Engineer: The target is a DUF2513 domain-containing protein from Paracoccus aminophilus.

Target sequence: MKLDMELVRDILLWIEENQVTPRAEIDDIPIAGKTDVEIGYHVALLCQAGFLDASLEEVTGTDGEDYLIYTVRTIWMTGHDLLDNLRSKSALDEAVALAASAGKGGLISVYKALQDSAVAAMIAYAAARIRGT

Starting antibody Fv, heavy (HC) and light (LC) chains each numbered sequentially: VH: QVQLVESGAEVKKPGSSVKVSCKASGGTSSSSVLSWVRQAPGQGPEWMGGIHLKYKAAKYAPKFQGRVTITADDFAGTVYMELSSLRSEDTAMYYCAKRLGPSTYRGIAVWGKGTTVTVSS VL: QSVLTQPPSVSAAPGQKVTISCSGSSSNKSIAYVSWYQQLPGTAPKLLIYDDDERPSGIPDRFSGSKSGTSATLGITGLQTGDEADYYCGTDEPSNFSGWVFGGGTKLTVL

Computed backbone of the complex, before any changes:
């Protein structure tokens, strides 16, 4: 299954908007136009890469398909940083292009490349947001 | 606003089976798991198992493994729990129960009214 | 095998405070997030506290929860005769899939 950076952003956005208390757990992330298999795969990638804290369990449904049951607890600080990088259209387009050439472990590689290539601009933007510019 | 309603009370003989149904009404929640919990007279609640409503994948407490089956029928909007090889110790109140979503708290916020299963000869 | 231990009964006078303890028996492991339930006679359990110390909407603040290490505590202040009920602690197992463990319950008598 291909790494879909738009789906990565949309998952993180959904969690940010719908985690109404710091301790709320999320066990269903509905993203329009995406299958449960696609969403579960990307939740797993986000967990494996250290962006989400979640419990993961593989099951086989009665339809014979393999599914990933997830319970998301929080977005780690690195996950918030990734999401902030993906809010910009230009950074999202860069992430999509990087994902098209990424191999195994591609999400971590895309994140590191986004940090390296636009770091000064993203650091300045993040510093401005944090310091109440 | 989400309400869970179990089927009516049942009286059963030892060695038989019982099948209890649960319907949700009164609201929308994307909670993915529905649990069955029983409570014998004078005792605490006891988790029997649960079903993931999207995938129809069920898990059972070890005590009930092999005797309990949990299924769901999307067209009927109903979840079923079947307990086989009934004994007098299975006399209890049976609840369907779930967390609320989309943010699920670590607590069972929604309980059905319960249904009594009585096993007597 | 996780077991939650509660005292079988507690009592106090109207207006007083009472606490109900809940202890895990798993070695070398803190209790996971704890929930508390009130059960009035002839009714289903009602969620009082979730995530150790959070109250659902509609639960008065005289009900409180806390957790320390391997034990959790439900506190009830300003006791009323209507608080006379059975109280249960519960925790989910460290599993995604709705495994629940409950205490044996504590009967609160308001004298």
């Amino acid at each position: 299954m291909k790494l879909d950076m738009e789906l990565v952003r949309d998952i993180l956005l959904w969690i940010e908007e719908n985690q109404v208390t710091p301790r709320a757990e999320i066990d269903d992330i509905p993203i329009a136009g995406k299958t449960d298999v696609e969403i579960g795969y990307h939740v797993a990638l986000l967990c494996q890469a250290g962006f989400l804290d979640a419990s993961l369990e593989e099951v086989t449904g009665t339809d014979g398909e393999d599914y990933l049951i997830y319970t998301v607890r929080t977005i780690w600080m690195t996950g918030h940083d990734l999401l902030d990088n993906l809010r910009s259209k230009s950074a999202l387009d860069e992430a999509v292009a990087l994902a098209a050439s990424a191999g195994k472990g591609g999400l971590i590689s895309v994140y590191k490349a986004l940090q390296d290539s636009a770091v000064a601009a993203m650091i300045a933007y993040a510093a401005a947001r944090i310091r109440g510019t | 606003q989400v309400q869970l309603v179990e089927s009516g009370a049942e009286v059963k003989k030892p060695g038989s089976s019982v099948k209890v149904s649960c319907k949700a009404s009164g609201g929308t929640s994307s909670s993915s798991v529905l649990s069955w919990v029983r409570q014998a007279p004078g005792q605490g609640p006891e988790w029997m198992g649960g079903i993931h409503l999207k995938y129809k994948a069920a898990k059972y407490a070890p005590k009930f493994q092999g005797r309990v089956t949990i299924t769901a029928d999307d067209f009927a909007g109903t979840v079923y729990m079947e307990l086989s090889s009934l004994r007098s110790e299975d006399t209890a109140m049976y609840y369907c129960a779930k967390r609320l979503g989309p943010s699920t708290y670590r607590g069972i916020a929604v309980w059905g009214k319960g249904t009594t299963v009585t096993v007597s000869s | 095998q996780s077991v939650l231990t509660q005292p079988p009964s507690v009592s106090a006078a109207p207006g007083q405070k009472v606490t109900i303890s809940c202890s895990g028996s798993s070695s070398n492991k803190s209790i996971a997030y704890v929930s508390w339930y009130q059960q009035l006679p002839g009714t289903a359990p009602k969620l009082l506290i979730y995530d150790d110390d959070e109250r659902p909407s509609g639960i008065p603040d005289r009900f409180s929860g806390s957790k320390s290490g391997t034990s959790a505590t439900l506190g009830i202040t300003g006791l009323q005769t209507g608080d006379e009920a059975d109280y249960y602690c519960g925790t989910d197992e460290p599993s995604n899939f709705s495994g629940w463990v409950f205490g044996g319950g504590t009967k609160l008598t308001v004298l």

Analyst: All structures and outcomes here are computed, and no affinity is measured.

Engineer: The first step combines HC A57N, P102R and S103M. A57 rests against target V59, P102 against target W14, and S103 hydrogen-bonds to the backbone of target N18. What happens?

Analyst: Together they are predicted to diminish binding. The complex cannot be placed reliably, so the new contacts are unknown and no single edit can be blamed. The starting design remains the baseline.

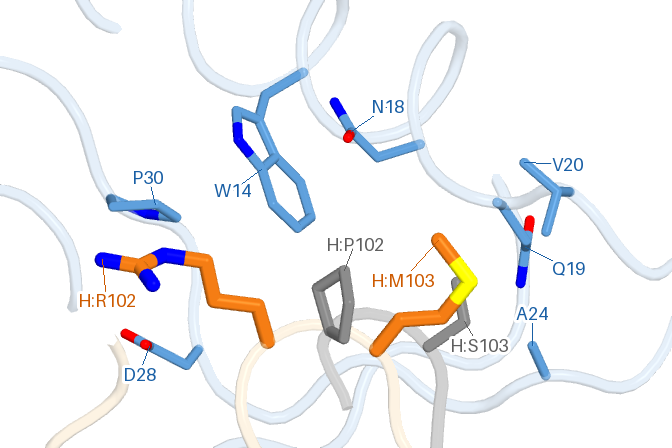
HC S103M and P102R near target W14, N18 and D28, with old side chains gray, new ones orange and target residues blue. These views use one predicted model apiece and draw its polar contacts as dashes; the text follows the consensus of the predictions, so the two can differ.

Engineer: What about HC S103I with T104G? Besides that bond from S103, T104 pairs backbone to backbone with target E25.

Analyst: This pair is predicted to boost binding and becomes the baseline. I103 lies against target W14 and N18, while G104 keeps the backbone bond. The pose shifts, moving HC P102 from target W14 to D28 and a backbone bond with D27. Isoleucine plausibly suits the tryptophan's nonpolar face, and glycine may help the loop settle, but they share the credit.

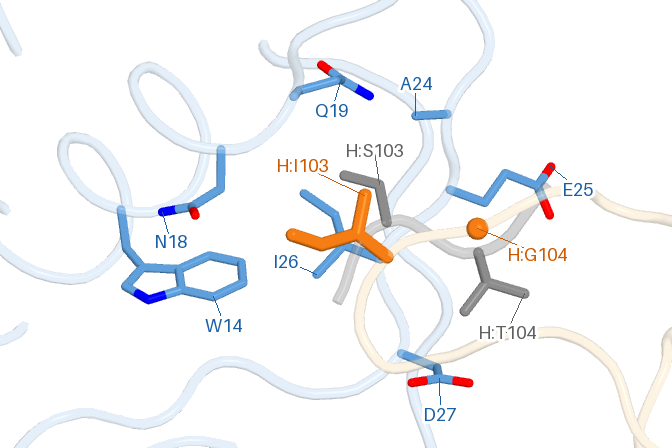
HC S103I and T104G beside target W14, N18, E25 and D27.

Engineer: Next is LC N96P. In this pose, the asparagine has no consistent partner.

Analyst: Proline is predicted to boost binding, and it carries forward. It nestles against target strand residues S55, L56, E57, I69 and Y70. LC S98 loses a hydrogen bond to target E57, while HC Y55 gains one to target D36. The compact ring probably covers this surface well and stiffens CDR-L3.

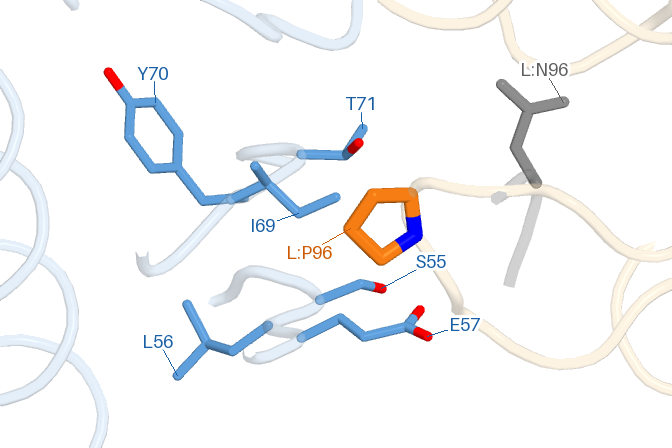
LC N96P against target S55, L56, E57, I69 and Y70, with the old binder superimposed on the new pose.

Engineer: Now take HC S31R, Y55S and G104D. S31 grazes target D27, and G104 bonds to target E25. Y55 contacts target D36, Y67 and I69, and its backbone bonds to target T62.

Analyst: The combination is predicted to diminish binding sharply. R31 forms salt bridges with target D28 and D36, but HC K54 loses its bridge to D36 and HC R99 its bridge to D27. S55 no longer reaches D36 or I69, and D104 loses the backbone bond. Lost aromatic packing and an acid near an acidic loop may both contribute.

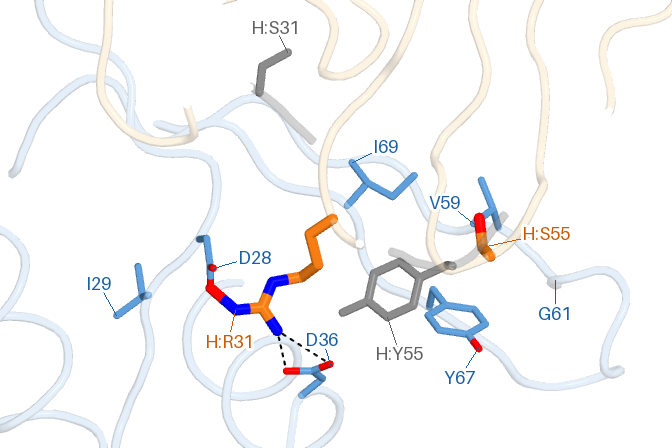
HC Y55S and S31R near target D28, D36, Y67 and I69.

Engineer: And HC P102S with LC P96N? The first proline touches target D28 and bonds through its backbone to D27; the second covers the target's strands.

Analyst: Replacing both is predicted to diminish binding greatly. S102 retains the backbone bond but leaves D28. N96 hydrogen-bonds to target T71, yet keeps only I69 from the proline's patch. This reverses the earlier LC edit, so lost packing there likely explains part of the drop.

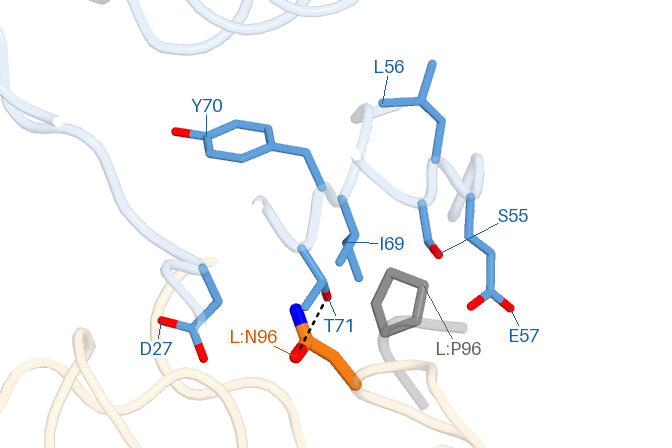
LC P96N beside target S55, L56, E57, I69, Y70 and T71.

Engineer: How do HC G104R and LC E54G fare? G104 has its backbone bond to target E25, and E54 forms a salt bridge with target R23.

Analyst: They are predicted to diminish binding, so the baseline stays. R104 keeps the bond and adds a salt bridge to target D27, but G54 only brushes R23. The new charge pair may not repay the lost one, or position 104 may disfavor a side chain.

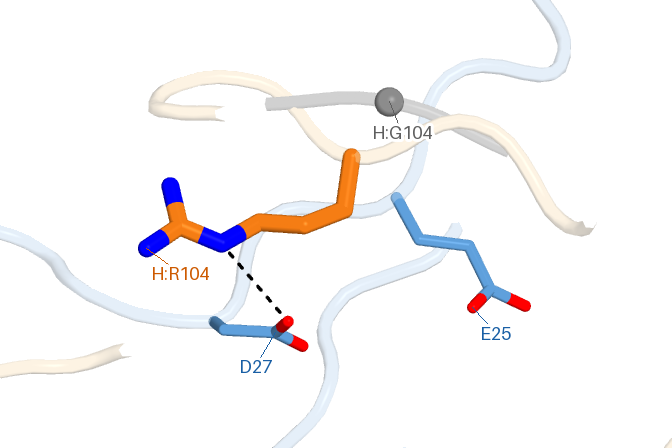
HC G104R with target E25 and D27.

Engineer: Consider HC H52D alone, where the histidine leans on target I69.

Analyst: That edit is predicted to diminish binding severely, and no dependable pose emerges. My inference is that a short, charged carboxylate is a poor substitute for a ring beside a hydrophobic isoleucine.

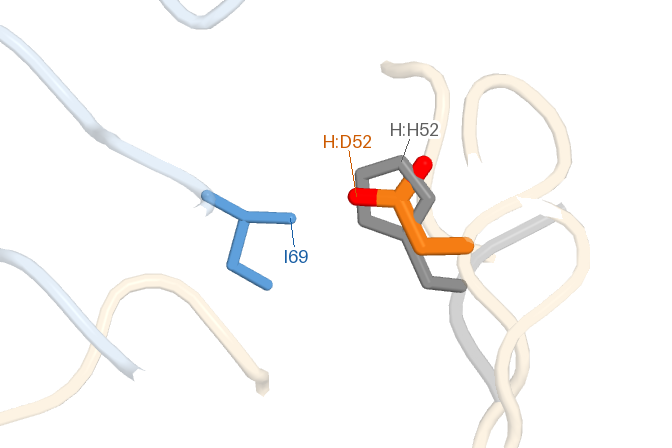
HC H52D near target I69.

Engineer: Then come HC S29F, S32N and G101S. S29 has no lasting target contact, while S32 and G101 just skim target D27.

Analyst: These are predicted to boost binding, and all join the baseline. N32 rests on D27 and hydrogen-bonds to its backbone, S101 also bonds to D27, and HC P102 regains target W14. HC Y55 loses its hydrogen bond to target D36. Small polar groups around the aspartate seem the likeliest benefit, though no edit is isolated. F29 still has no regular partner.

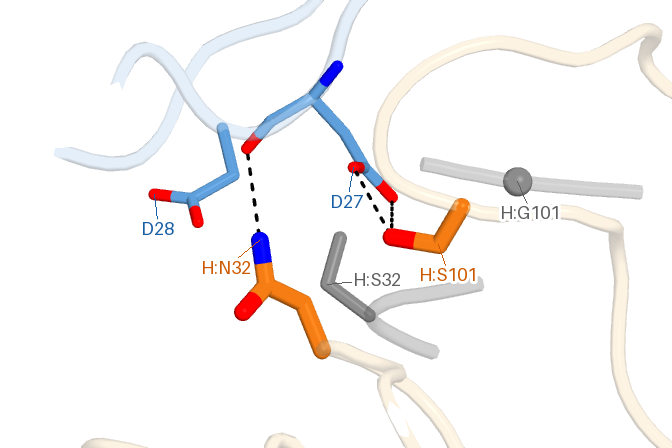
HC S32N and G101S beside target D27 and D28.

Engineer: What does HC K59P do? The lysine has a salt bridge to target E57.

Analyst: It is predicted to diminish binding by a wide margin. P59 makes no sustained contact with the target. Losing the charge pair probably matters, and proline may also distort the local backbone.

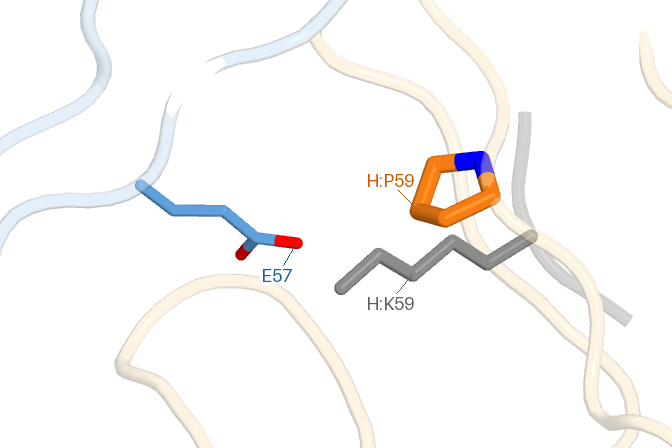
HC K59P near target E57.

Engineer: And LC P94L, whose proline only grazes target S55?

Analyst: Leucine is predicted to diminish binding. It makes the same faint contact, so the immediate contacts don't explain the result. The proline may help shape CDR-L3.

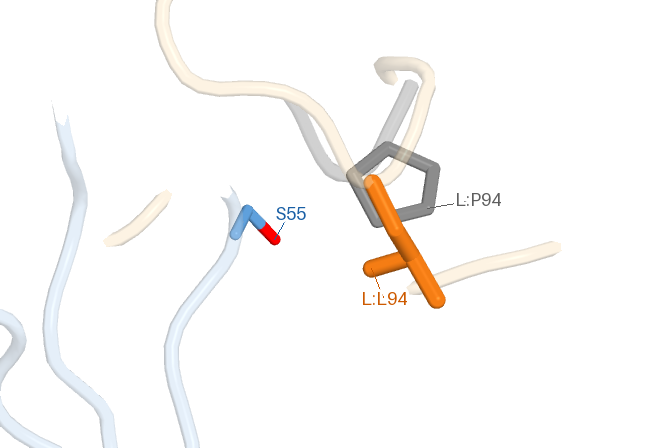
LC P94L beside target S55.

Engineer: Take HC R106E. The arginine lies along target E25 and forms a salt bridge with it.

Analyst: Reversing the charge is predicted to diminish binding drastically. There is no trustworthy pose to inspect, but replacing an attraction with two facing carboxylates is a likely cause.

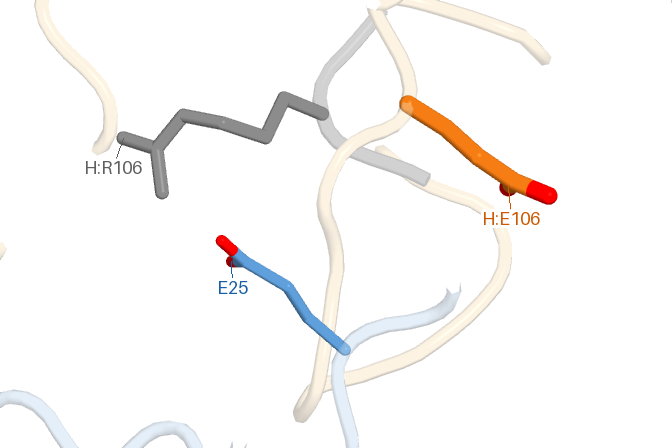
HC R106E near target E25, with the variant superimposed on the earlier design's pose.

Engineer: What about HC G104D with R106H? Both old residues engage target E25, through the backbone bond and the salt bridge respectively.

Analyst: The pair is predicted to diminish binding steeply. D104 keeps the backbone bond but brings its negative charge close to target D27. H106 still touches E25, with a hydrogen bond in place of the salt bridge. Both edits plausibly worsen the charge match with this acidic loop.

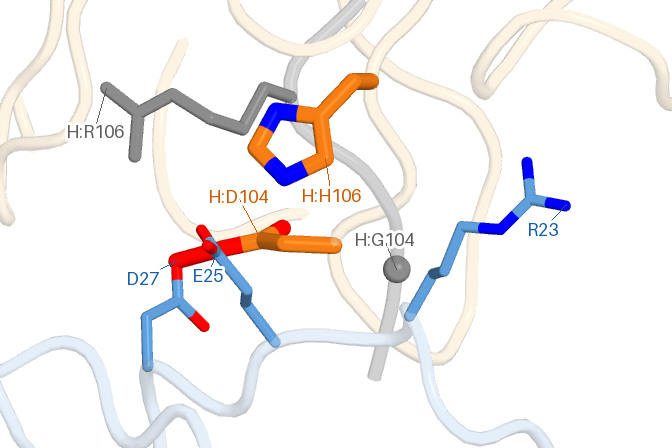
HC G104D and R106H near target R23, E25 and D27.

Engineer: Next, HC K59R, at the lysine paired with target E57.

Analyst: Arginine is predicted to diminish binding, though less than proline at this position. It keeps the salt bridge and adds packing against E57, so the contacts offer no clear explanation. Lysine's slimmer tip may fit better.

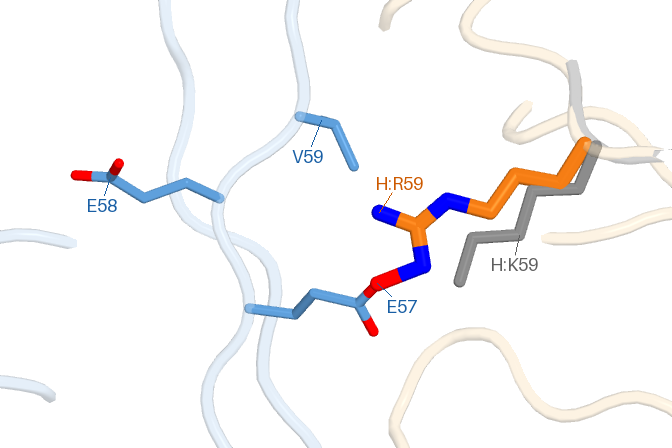
HC K59R beside target E57, E58 and V59.

Engineer: How about HC I103S with LC P96G? I103 sits against target W14 and N18, and P96 against the strand patch around target L56 and I69.

Analyst: This step is predicted to diminish binding substantially. S103 makes only glancing contacts, and G96 trades the whole patch for a backbone hydrogen bond to target T71. HC N32 and S101 also lose their bonds to target D27. Stripping nonpolar surface from both sites probably loosens the fit.

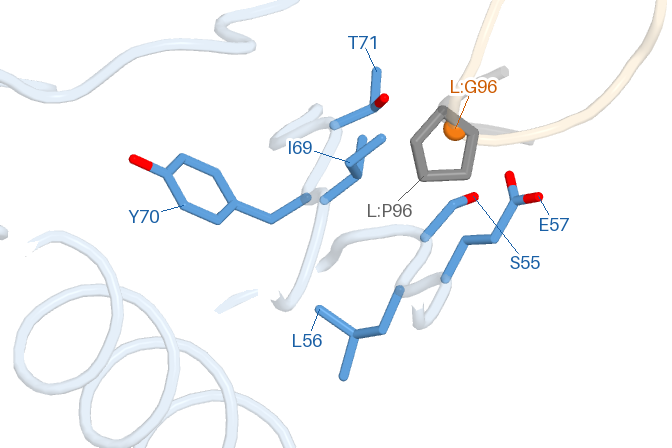
LC P96G beside target S55, L56, E57, I69, Y70 and T71.

Engineer: And HC G104N by itself, where glycine's backbone bonds to target E25?

Analyst: Asparagine is predicted to diminish binding heavily. It keeps the bond and adds contact with E25, but HC N32 loses its bond to the backbone of target D27. Since even a neutral side chain is costly, the loop may need glycine's small size or backbone freedom. That would fit the aspartate, arginine and original threonine variants too.

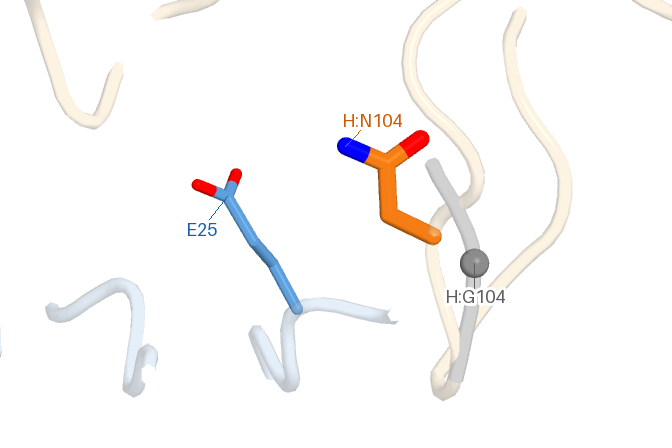
HC G104N beside target E25.

Engineer: Which design comes out best overall?

Analyst: The baseline carrying HC S29F, S32N, G101S, S103I and T104G, plus LC N96P. It is predicted to bind far better than the start, with a confidently modelled interface.

Final sequence: VH: QVQLVESGAEVKKPGSSVKVSCKASGGTFSSNVLSWVRQAPGQGPEWMGGIHLKYKAAKYAPKFQGRVTITADDFAGTVYMELSSLRSEDTAMYYCAKRLSPIGYRGIAVWGKGTTVTVSS VL: QSVLTQPPSVSAAPGQKVTISCSGSSSNKSIAYVSWYQQLPGTAPKLLIYDDDERPSGIPDRFSGSKSGTSATLGITGLQTGDEADYYCGTDEPSPFSGWVFGGGTKLTVL

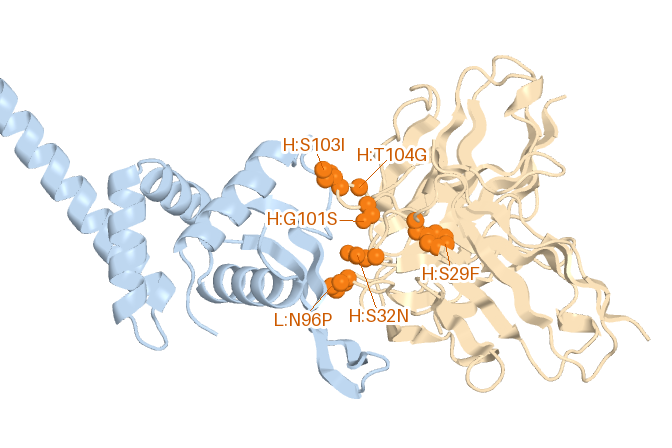
The final complex, with the target pale blue, the binder pale orange and side chains that differ from the start as orange spheres.

Engineer: So what does this target want from a binder?

Analyst: At the target's acidic loop, the predictions favor arginine at HC 106 facing E25, glycine at HC 104 for the backbone pairing, and small polar residues at HC 32 and 101 around D27. Nearby, nonpolar HC P102 and I103 cover target W14.

Along the target's strands, they favor proline at LC 96, lysine at HC 59 for E57, and rings at HC 52 and 55 against I69. The best design also pairs HC K54 with target D28 and D36, and LC D53 and E54 with target R23, though none of these is tested alone.

The predictions argue against acids at HC 52, 104 or 106, replacing HC G104 or K59, and giving up the prolines at LC 94 and 96. An added salt bridge or extra contact does not by itself make a better-ranked design.